How does an antibody grip a surface where greasy side chains sit among threonines, a histidine and exposed aspartates? Nonpolar patches favor being covered, but polar groups lose their water in the process and need new partners. That was the problem posed by a largely helical site on a glyoxalase-like domain-containing protein from Chloroflexota.

Target sequence: MPIIAKMTLVANNIPAMVTYYNAVLDAGFEPIPGAPDGFHRGQIAGIETLLCPNHIAQVEAKQNRQQFDFIVDDITLTMHTALDTGAQIIEAIREQDGIQTASVYDPDGNSMVFIQKVTSSEEAI

Starting antibody Fv: VH: EVQLQESGTELVKPGASVKISCKASGYTSTNYFMHWVKQRPEQGLEWIGYIFLESGYTKYNEKFKVKATLTADQSSSTAYMQLNSLTSEDSAVYFCKRRNTRKPLIDYWGQGTTLTVSS VL: DIELTQSPSSLSASLGGKVTITCKASQDVYGFLGWYQHKPGKGPRLLIHYTDKLEPGIPSRFRGSGSGRDYSFSISNLEGGDIATYYCLQDVKGLTFGGGTKLEIK

Modelled complex:
């Protein structure tokens, strides 16, 4: 059975992207000793993640080709932190069937979704 | 539990520079934002900018981009704001404000630093 | 930049009474609007975040409501300790404060 061993995230605005993912997703991005300037290593949702500068990767894309939906403990705090670090709202927090969702573009314009299950909904069901 | 201690009151001359400090205690993480806010009686509260302590990343209100320089020392959990080319318009109370990225979400403010710019 | 228009700029009310303060944003803030209390000689104190969520230790006589661009804050059963200046705040795009409302109690 395959598992995800590592991800590579290409970034245009390195300082903003490092700050965003470290603040919002606790990625722990740090510069890699000995690597070319701009490379960072961290983890996103427990998966080892390499942040690669786009001036090296040369990706031509308007937004991500893969989208991740993250389960979070506090969607209000997550959205506040995302907006503080340069996210743009796609869809504000809404609740349907006991699940809260919201979506943003990150500082480079990649979309992502945040999901929180509301505890009181379990009691209603 | 988190306490923010700002440096004391400053009396300075026009044209000088000043560096105000804000030391966080009672919490060991550097994964937080330190905001700086200016207060004058006629103008209320104005946001100056922030620094993310872990990375040193800064964001400024365009109005203050030349006036203020934000720095930090992670090892001492201390944020700094340098104000340059002081004029009477810079006389104000300056607050540091900490926002954590994790629970518990706590909005913490320093006690304020009064800056008086006079001849 | 998002501007916040806070009304009124000052209020005078009686002990045990109720006051309401309004805050209008120049654009949608998606519920990300908070209310602060500021007393002389102290740092501001967050009372309410995300429209209507009370901070720990804040009594339920403080209430917030609103959506989109239009938000309200009320204090019921006014006490002498409520004498302060109150500010709305948005943090969707930078930080913007309302002009403040001075509350005096007769």
């Amino acid at each position: 059975m395959p598992i995800i061993a590592k991800m590579t995230l290409v970034a245009n605005n390195i300082p903003a992207m490092v700050t965003y993912y470290n603040a919002v997703l606790d990625a722990g991005f740090e510069p890699i000793p000995g690597a070319p300037d701009g490379f960072h290593r961290g983890q996103i949702a427990g998966i080892e993640t390499l942040l690669c500068p786009n001036h090296i990767a040369q990706v031509e894309a308007k937004q991500n080709r893969q989208q991740f939906d993250f389960i979070v403990d506090d969607i209000t705090l997550t959205m506040h932190t995302a907006l503080d670090t340069g996210a743009q709202i796609i869809e504000a927090i809404r609740e349907q069937d006991g699940i809260q969702t919201a979506s943003v573009y990150d500082p480079d314009g990649n979309s992502m979704v945040f999901i929180q299950k509301v505890t009181s909904s379990e009691e209603a069901i | 539990e988190v306490q923010l201690q700002e440096s004391g009151t400053e009396l300075v001359k026009p044209g000088a520079s000043v560096k105000i400090s804000c030391k966080a205690s009672g919490y060991t993480s550097t994964n937080y934002f330190m905001h700086w806010v200016k207060q004058r009686p006629e103008q209320g509260l104005e946001w100056i900018g922030y620094i993310f302590l872990e990375s040193g990343y800064t964001k400024y209100n365009e109005k203050f981009k030349v006036k203020a320089t934000l720095t930090a020392d992670q090892s001492s959990s201390t944020a700094y704001m340098q104000l340059n080319s002081l004029t009477s318009e810079d006389s104000a109370v300056y607050f540091c404000k900490r926002r954590n990225t994790r629970k518990p979400l706590i909005d913490y403010w320093g006690q304020g630093t009064t800056l008086t710019v006079s001849s | 930049d998002i501007e916040l228009t806070q009304s009124p700029s000052s209020l005078s009310a009686s002990l045990g009474g109720k006051v309401t303060i309004t805050c209008k944003a120049s654009q949608d803030v998606y519920g990300f609007l908070g209310w602060y209390q500021h007393k002389p000689g102290k740092g501001p104190r967050l009372l309410i975040h995300y429209t209507d969520k009370l901070e720990p230790g804040i009594p339920s006589r403080f209430r917030g409501s609103g959506s989109g661009r239009d938000y309200s804050f009320s204090i019921s059963n006014l006490e002498g300790g409520d004498i302060a200046t109150y500010y709305c705040l948005q943090d969707v795009k930078g930080l913007t404060f309302g002009g403040g409302t001075k509350l005096e109690i007769k």

Residues are numbered sequentially along each chain, and antibody residues are marked heavy or light. All structures and binding changes here were computed, with nothing measured in the lab. Each design was compared with the baseline, the best design up to that point.

## Design 1: heavy S55D + Y57G

In CDR-H2, heavy Ser55 hydrogen-bonded to target Thr19, while heavy Tyr57 lay against target Pro15, Ala16 and Thr19. Together, the edits were predicted to strengthen binding greatly, and both entered the baseline.

Asp55 hydrogen-bonded to target Thr19 and Asn22 and packed against Val18, whereas Gly57 only grazed Thr19. The carboxylate may have suited these polar helix residues, or losing the ring may have let the loop settle. Neither edit was tested alone.

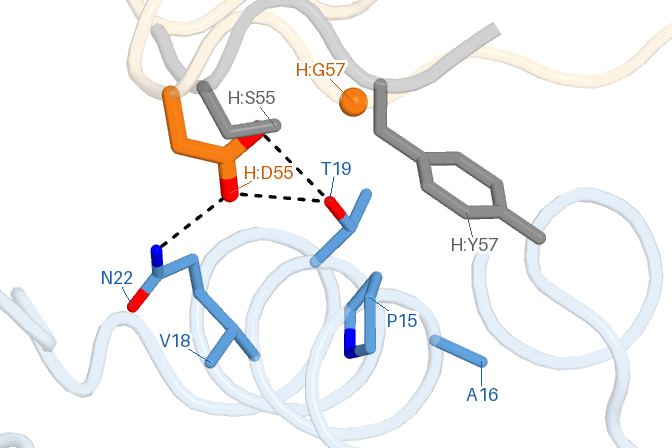
Heavy S55D + Y57G near target Pro15, Ala16, Val18, Thr19 and Asn22, with old side chains gray, new ones orange and target residues blue. In every panel, a dashed line is a polar contact in that particular model; the text counts only contacts that most of the models share.

## Design 2: heavy R102F

Heavy Arg102, in CDR-H3, formed a salt bridge with target Asp26. With phenylalanine there, the antibody was a far poorer predicted binder. It could not be placed reliably on the target, plausibly because a neutral ring cannot replace the charge pairing.

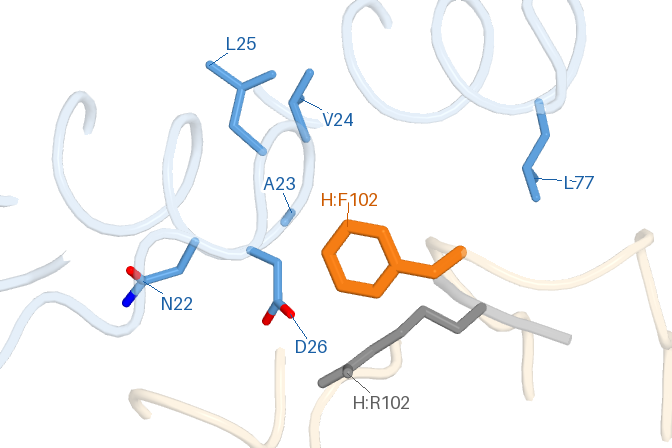
Heavy R102F near target Ala23, Val24 and Asp26.

## Design 3: heavy R99Q

Also in CDR-H3, heavy Arg99 leaned on target His80 and hydrogen-bonded to it. Glutamine was predicted to weaken binding. It bonded to target Asp84 instead, which apparently did not make up for losing His80 and a positive charge near an acidic surface.

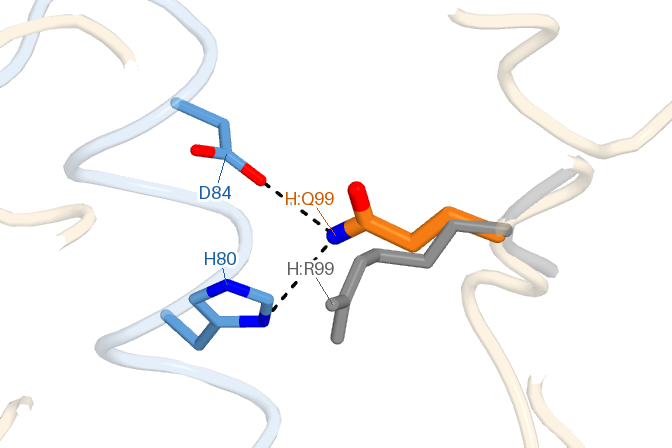
Heavy R99Q with target His80 and Asp84.

## Design 4: heavy F33L

Heavy Phe33, in CDR-H1, covered target Ala23, Thr81 and Thr85. The edit was predicted to be harmless, though no gain, and was not kept. Leucine touched target Asp84 and Thr85, while heavy Thr101 picked up target Thr81, perhaps compensating for the missing ring.

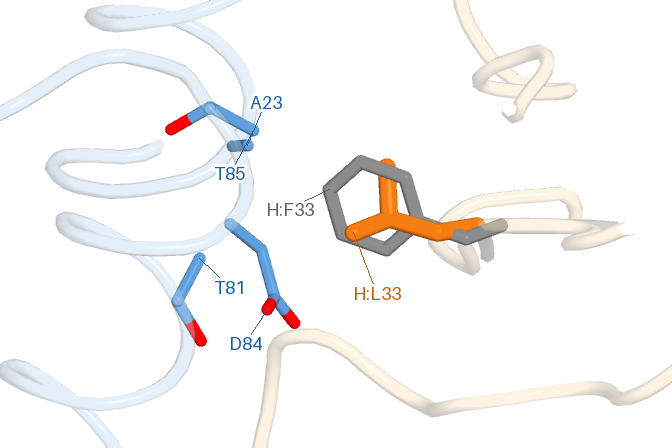
Heavy F33L among target Ala23, Thr81, Asp84 and Thr85.

## Design 5: heavy R102F + P104S

This design replaced heavy Arg102, the partner of target Asp26, along with heavy Pro104, which had no consistent target contact. Predicted binding weakened sharply, and no dependable complex emerged. R102F had done as much alone, so the effect of serine stayed unknown.

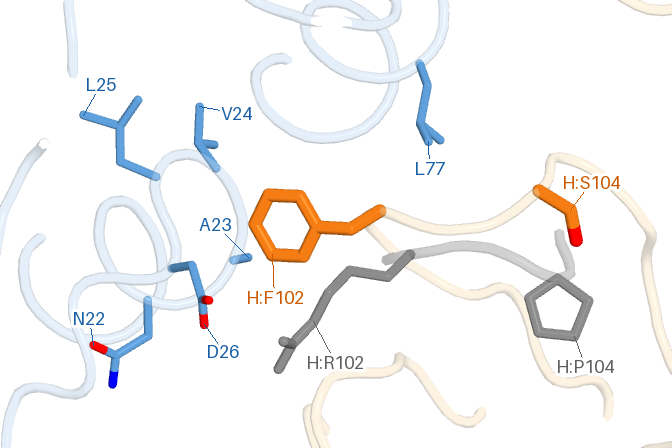
Heavy R102F + P104S near target Val24, Asp26 and Leu77.

## Design 6: light F32V + D91A

Light Phe32, in CDR-L1, rested on target Met79, His80 and Leu83. Light Asp91, in CDR-L3, hydrogen-bonded to target His80 but sat near the like-charged Asp84. The pair was predicted to be very harmful, leaving the binding arrangement uncertain. Lost ring packing, the lost hydrogen bond or both could have been responsible.

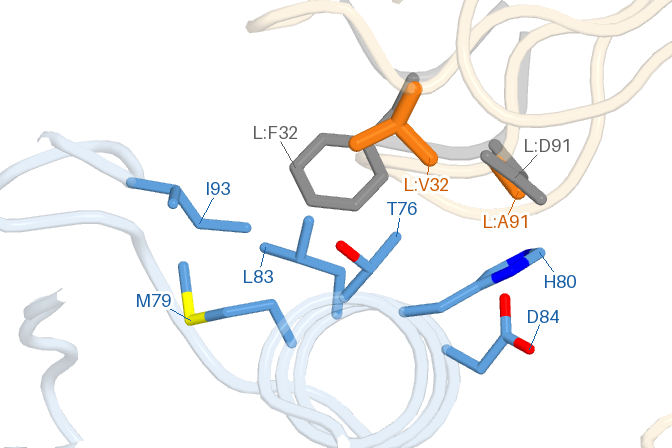
Light F32V + D91A laid onto the baseline's pose, near target Met79, His80, Leu83 and Asp84.

## Design 7: heavy Y50K + light F32T

Heavy Tyr50, in CDR-H2, packed against target Asp84 and hydrogen-bonded to its backbone, while light Phe32 covered target Met79, His80 and Leu83. The result was a much poorer predicted binder with no trustworthy placement. Losing aromatic surface on both chains was a likely cause, though the edits could not be separated.

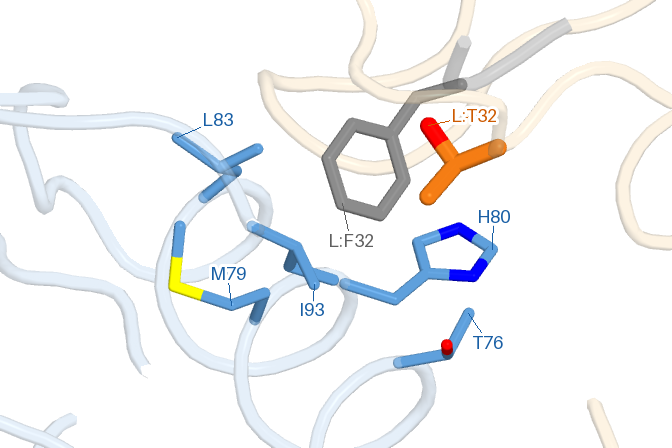
Light F32T laid onto the baseline's pose, near target Met79, His80 and Leu83.

## Design 8: heavy R102A + light Y30Q

Heavy Arg102 paired with target Asp26, and light Tyr30, in CDR-L1, lay on target Ile89 and Ala92. Replacing both was predicted to weaken binding severely, and the modelled orientation was unreliable. Losing the salt bridge might have sufficed, so this said little about the tyrosine.

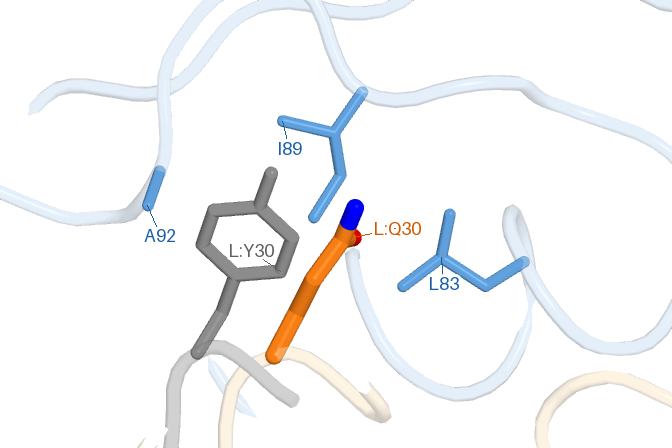
Light Y30Q near target Leu83, Ile89 and Ala92.

## Design 9: light L95H

Light Leu95, in CDR-L3, made no lasting contact with the target. Histidine was predicted to be helpful and joined the baseline.

His95 hydrogen-bonded to target Asp84, and light Lys53 came to rest on target Thr76. Unlike leucine, histidine can donate a hydrogen bond to a carboxylate, so it probably gave the aspartate a useful partner without sacrificing a contact.

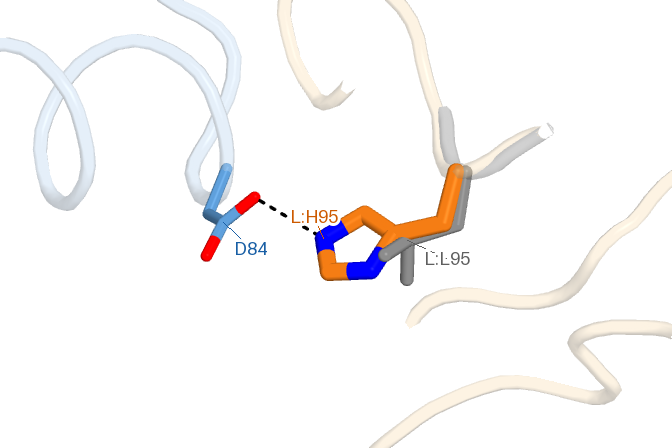
Light L95H with target Asp84.

## Design 10: heavy R102F

On the updated baseline, heavy Arg102 still bridged to target Asp26. Phenylalanine was again predicted to be very harmful. This time its contacts could be read: the ring lay on target Val24 and Asp26. Nonpolar packing was apparently a poor trade for the salt bridge.

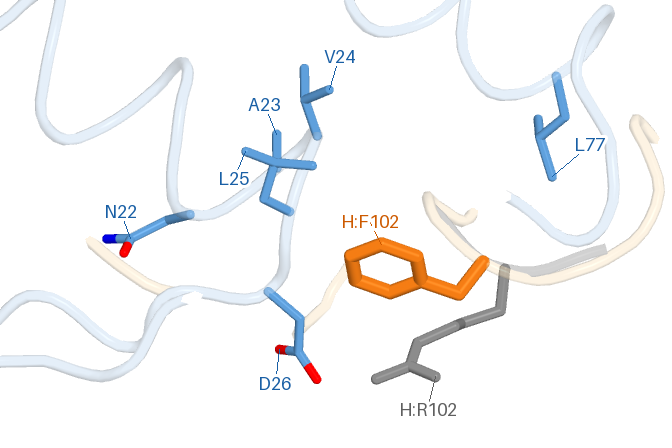
Heavy R102F beside target Val24, Leu25 and Asp26.

## Design 11: heavy F52Y

Heavy Phe52, in CDR-H2, sat against target Thr19, Asn22 and Ala23. Tyrosine left predicted binding essentially unchanged and was not adopted. It touched the same residues, suggesting that the ring did the work and the hydroxyl added little.

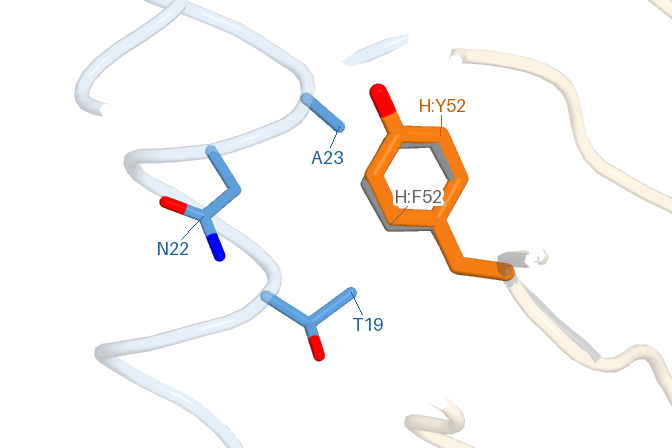
Heavy F52Y against target Thr19, Asn22 and Ala23.

## Design 12: heavy N31R

Heavy Asn31, in CDR-H1, had no regular partner on the target. Arginine was predicted to be harmless but no better, so the baseline stood. It reached target Asp26 without forming a salt bridge, perhaps adding little because heavy Arg102 already supplied one.

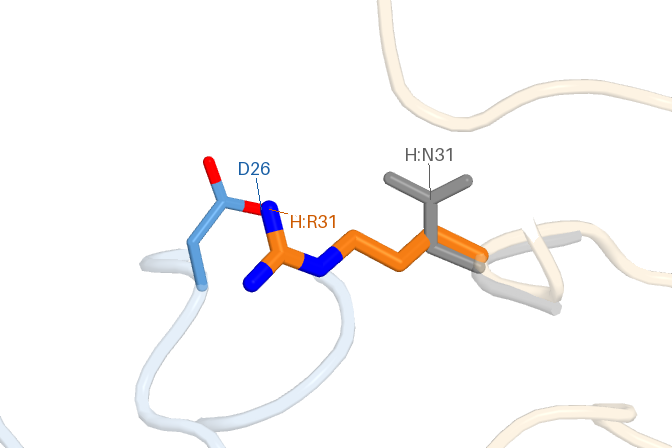
Heavy N31R near target Asp26.

## Design 13: light K53Y

Light Lys53, in CDR-L2, packed against target Thr76. Tyrosine made a far poorer predicted binder. It only brushed target Thr76 and Gln100. Lost charge or an awkward fit may have mattered, but the contacts did not explain so large a drop.

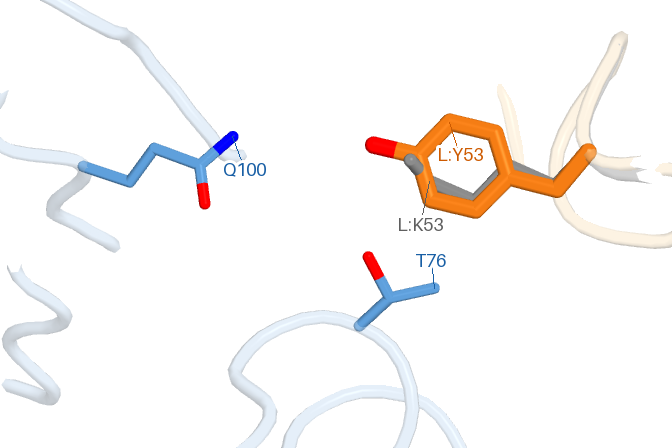
Light K53Y near target Thr76 and Gln100.

## Design 14: heavy F33L + F52Y

Heavy Phe33 covered target Ala23, Thr81 and Thr85, next to heavy Phe52 on target Thr19, Asn22 and Ala23. Combined, the edits were predicted to weaken binding, although each had been neutral alone (F33L on an earlier baseline).

Leu33 shifted to target Asp84 and Thr85, and Tyr52 kept its contacts. Heavy Lys59 lost a hydrogen bond to the backbone of target Asp84, which may have contributed.

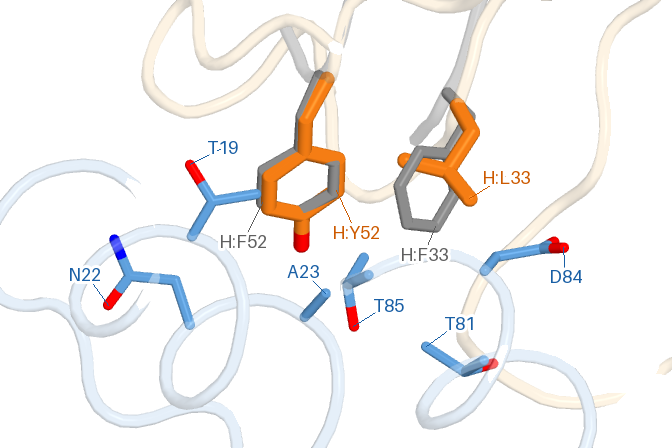
Heavy F33L + F52Y near target Thr19, Asn22, Ala23, Thr81, Asp84 and Thr85.

## Design 15: light Y50E

Light Tyr50, in CDR-L2, spanned target Thr76 and Ile93. Glutamate was predicted to weaken binding greatly. It retained only Thr76, and light Lys53, heavy Phe33 and heavy Tyr50 also shed contacts. A carboxylate was probably a poor cover for this partly nonpolar patch.

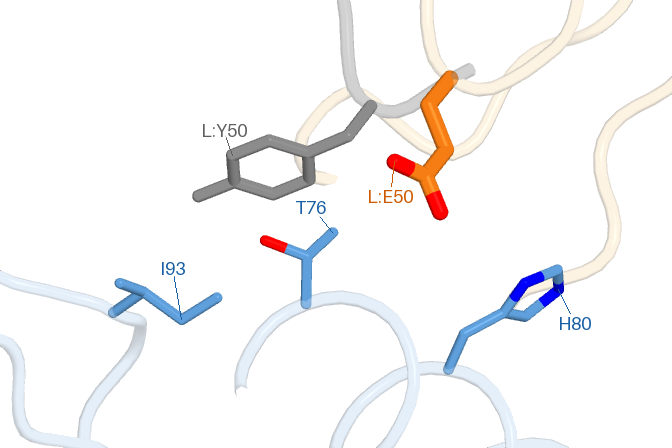
Light Y50E near target Thr76, His80 and Ile93.

## Design 16: light D91S

Light Asp91 hydrogen-bonded to target His80. Serine made no appreciable difference to predicted binding and was not carried forward. It preserved the hydrogen bond, suggesting that the negative charge was dispensable.

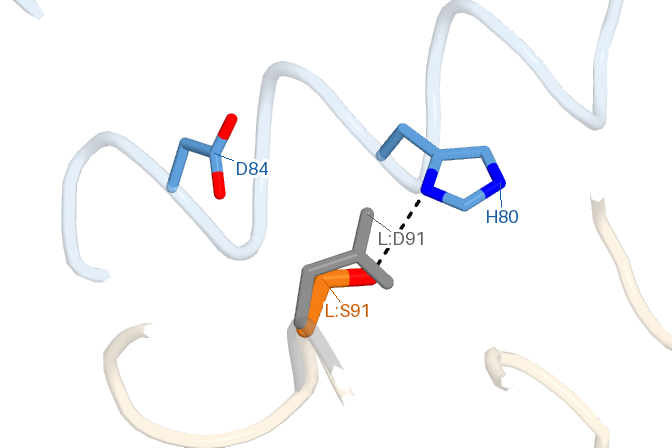
Light D91S with target His80 and Asp84.

## What this target wants

The best design was design 9, carrying heavy S55D + Y57G and light L95H. It was a far better predicted binder than the starting antibody, with a confidently modelled interface.

Final sequence: VH: EVQLQESGTELVKPGASVKISCKASGYTSTNYFMHWVKQRPEQGLEWIGYIFLEDGGTKYNEKFKVKATLTADQSSSTAYMQLNSLTSEDSAVYFCKRRNTRKPLIDYWGQGTTLTVSS VL: DIELTQSPSSLSASLGGKVTITCKASQDVYGFLGWYQHKPGKGPRLLIHYTDKLEPGIPSRFRGSGSGRDYSFSISNLEGGDIATYYCLQDVKGHTFGGGTKLEIK

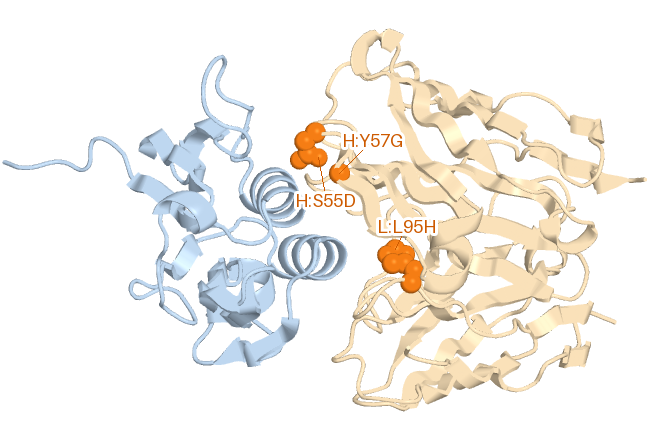
The whole final complex, with the target pale blue, the antibody pale orange and side chains that differ from the start as orange spheres.

The predictions favored specific partners for the target's polar groups: heavy Arg102 for target Asp26, light His95 for target Asp84, and aspartate or serine at light 91 for target His80. Beside target Thr19 and Asn22, they favored heavy Asp55 together with Gly57. Heavy Arg99 was preferred to glutamine, and light Lys53 to tyrosine.

Aromatic rings supplied much of the modelled packing. Light Tyr50 on target Thr76 and Ile93 had the clearest support. Light Phe32, over target Met79, His80 and Leu83, also looked worth keeping, as did light Tyr30 and heavy Tyr50, although these were only changed alongside other residues. Heavy 33 accepted leucine and heavy 52 accepted tyrosine, but not together.

Above all, the predictions argued against trading the salt bridge to target Asp26 for nonpolar contact, putting an acid at light 50 or tyrosine at light 53, and assuming that separately harmless edits stay harmless when combined.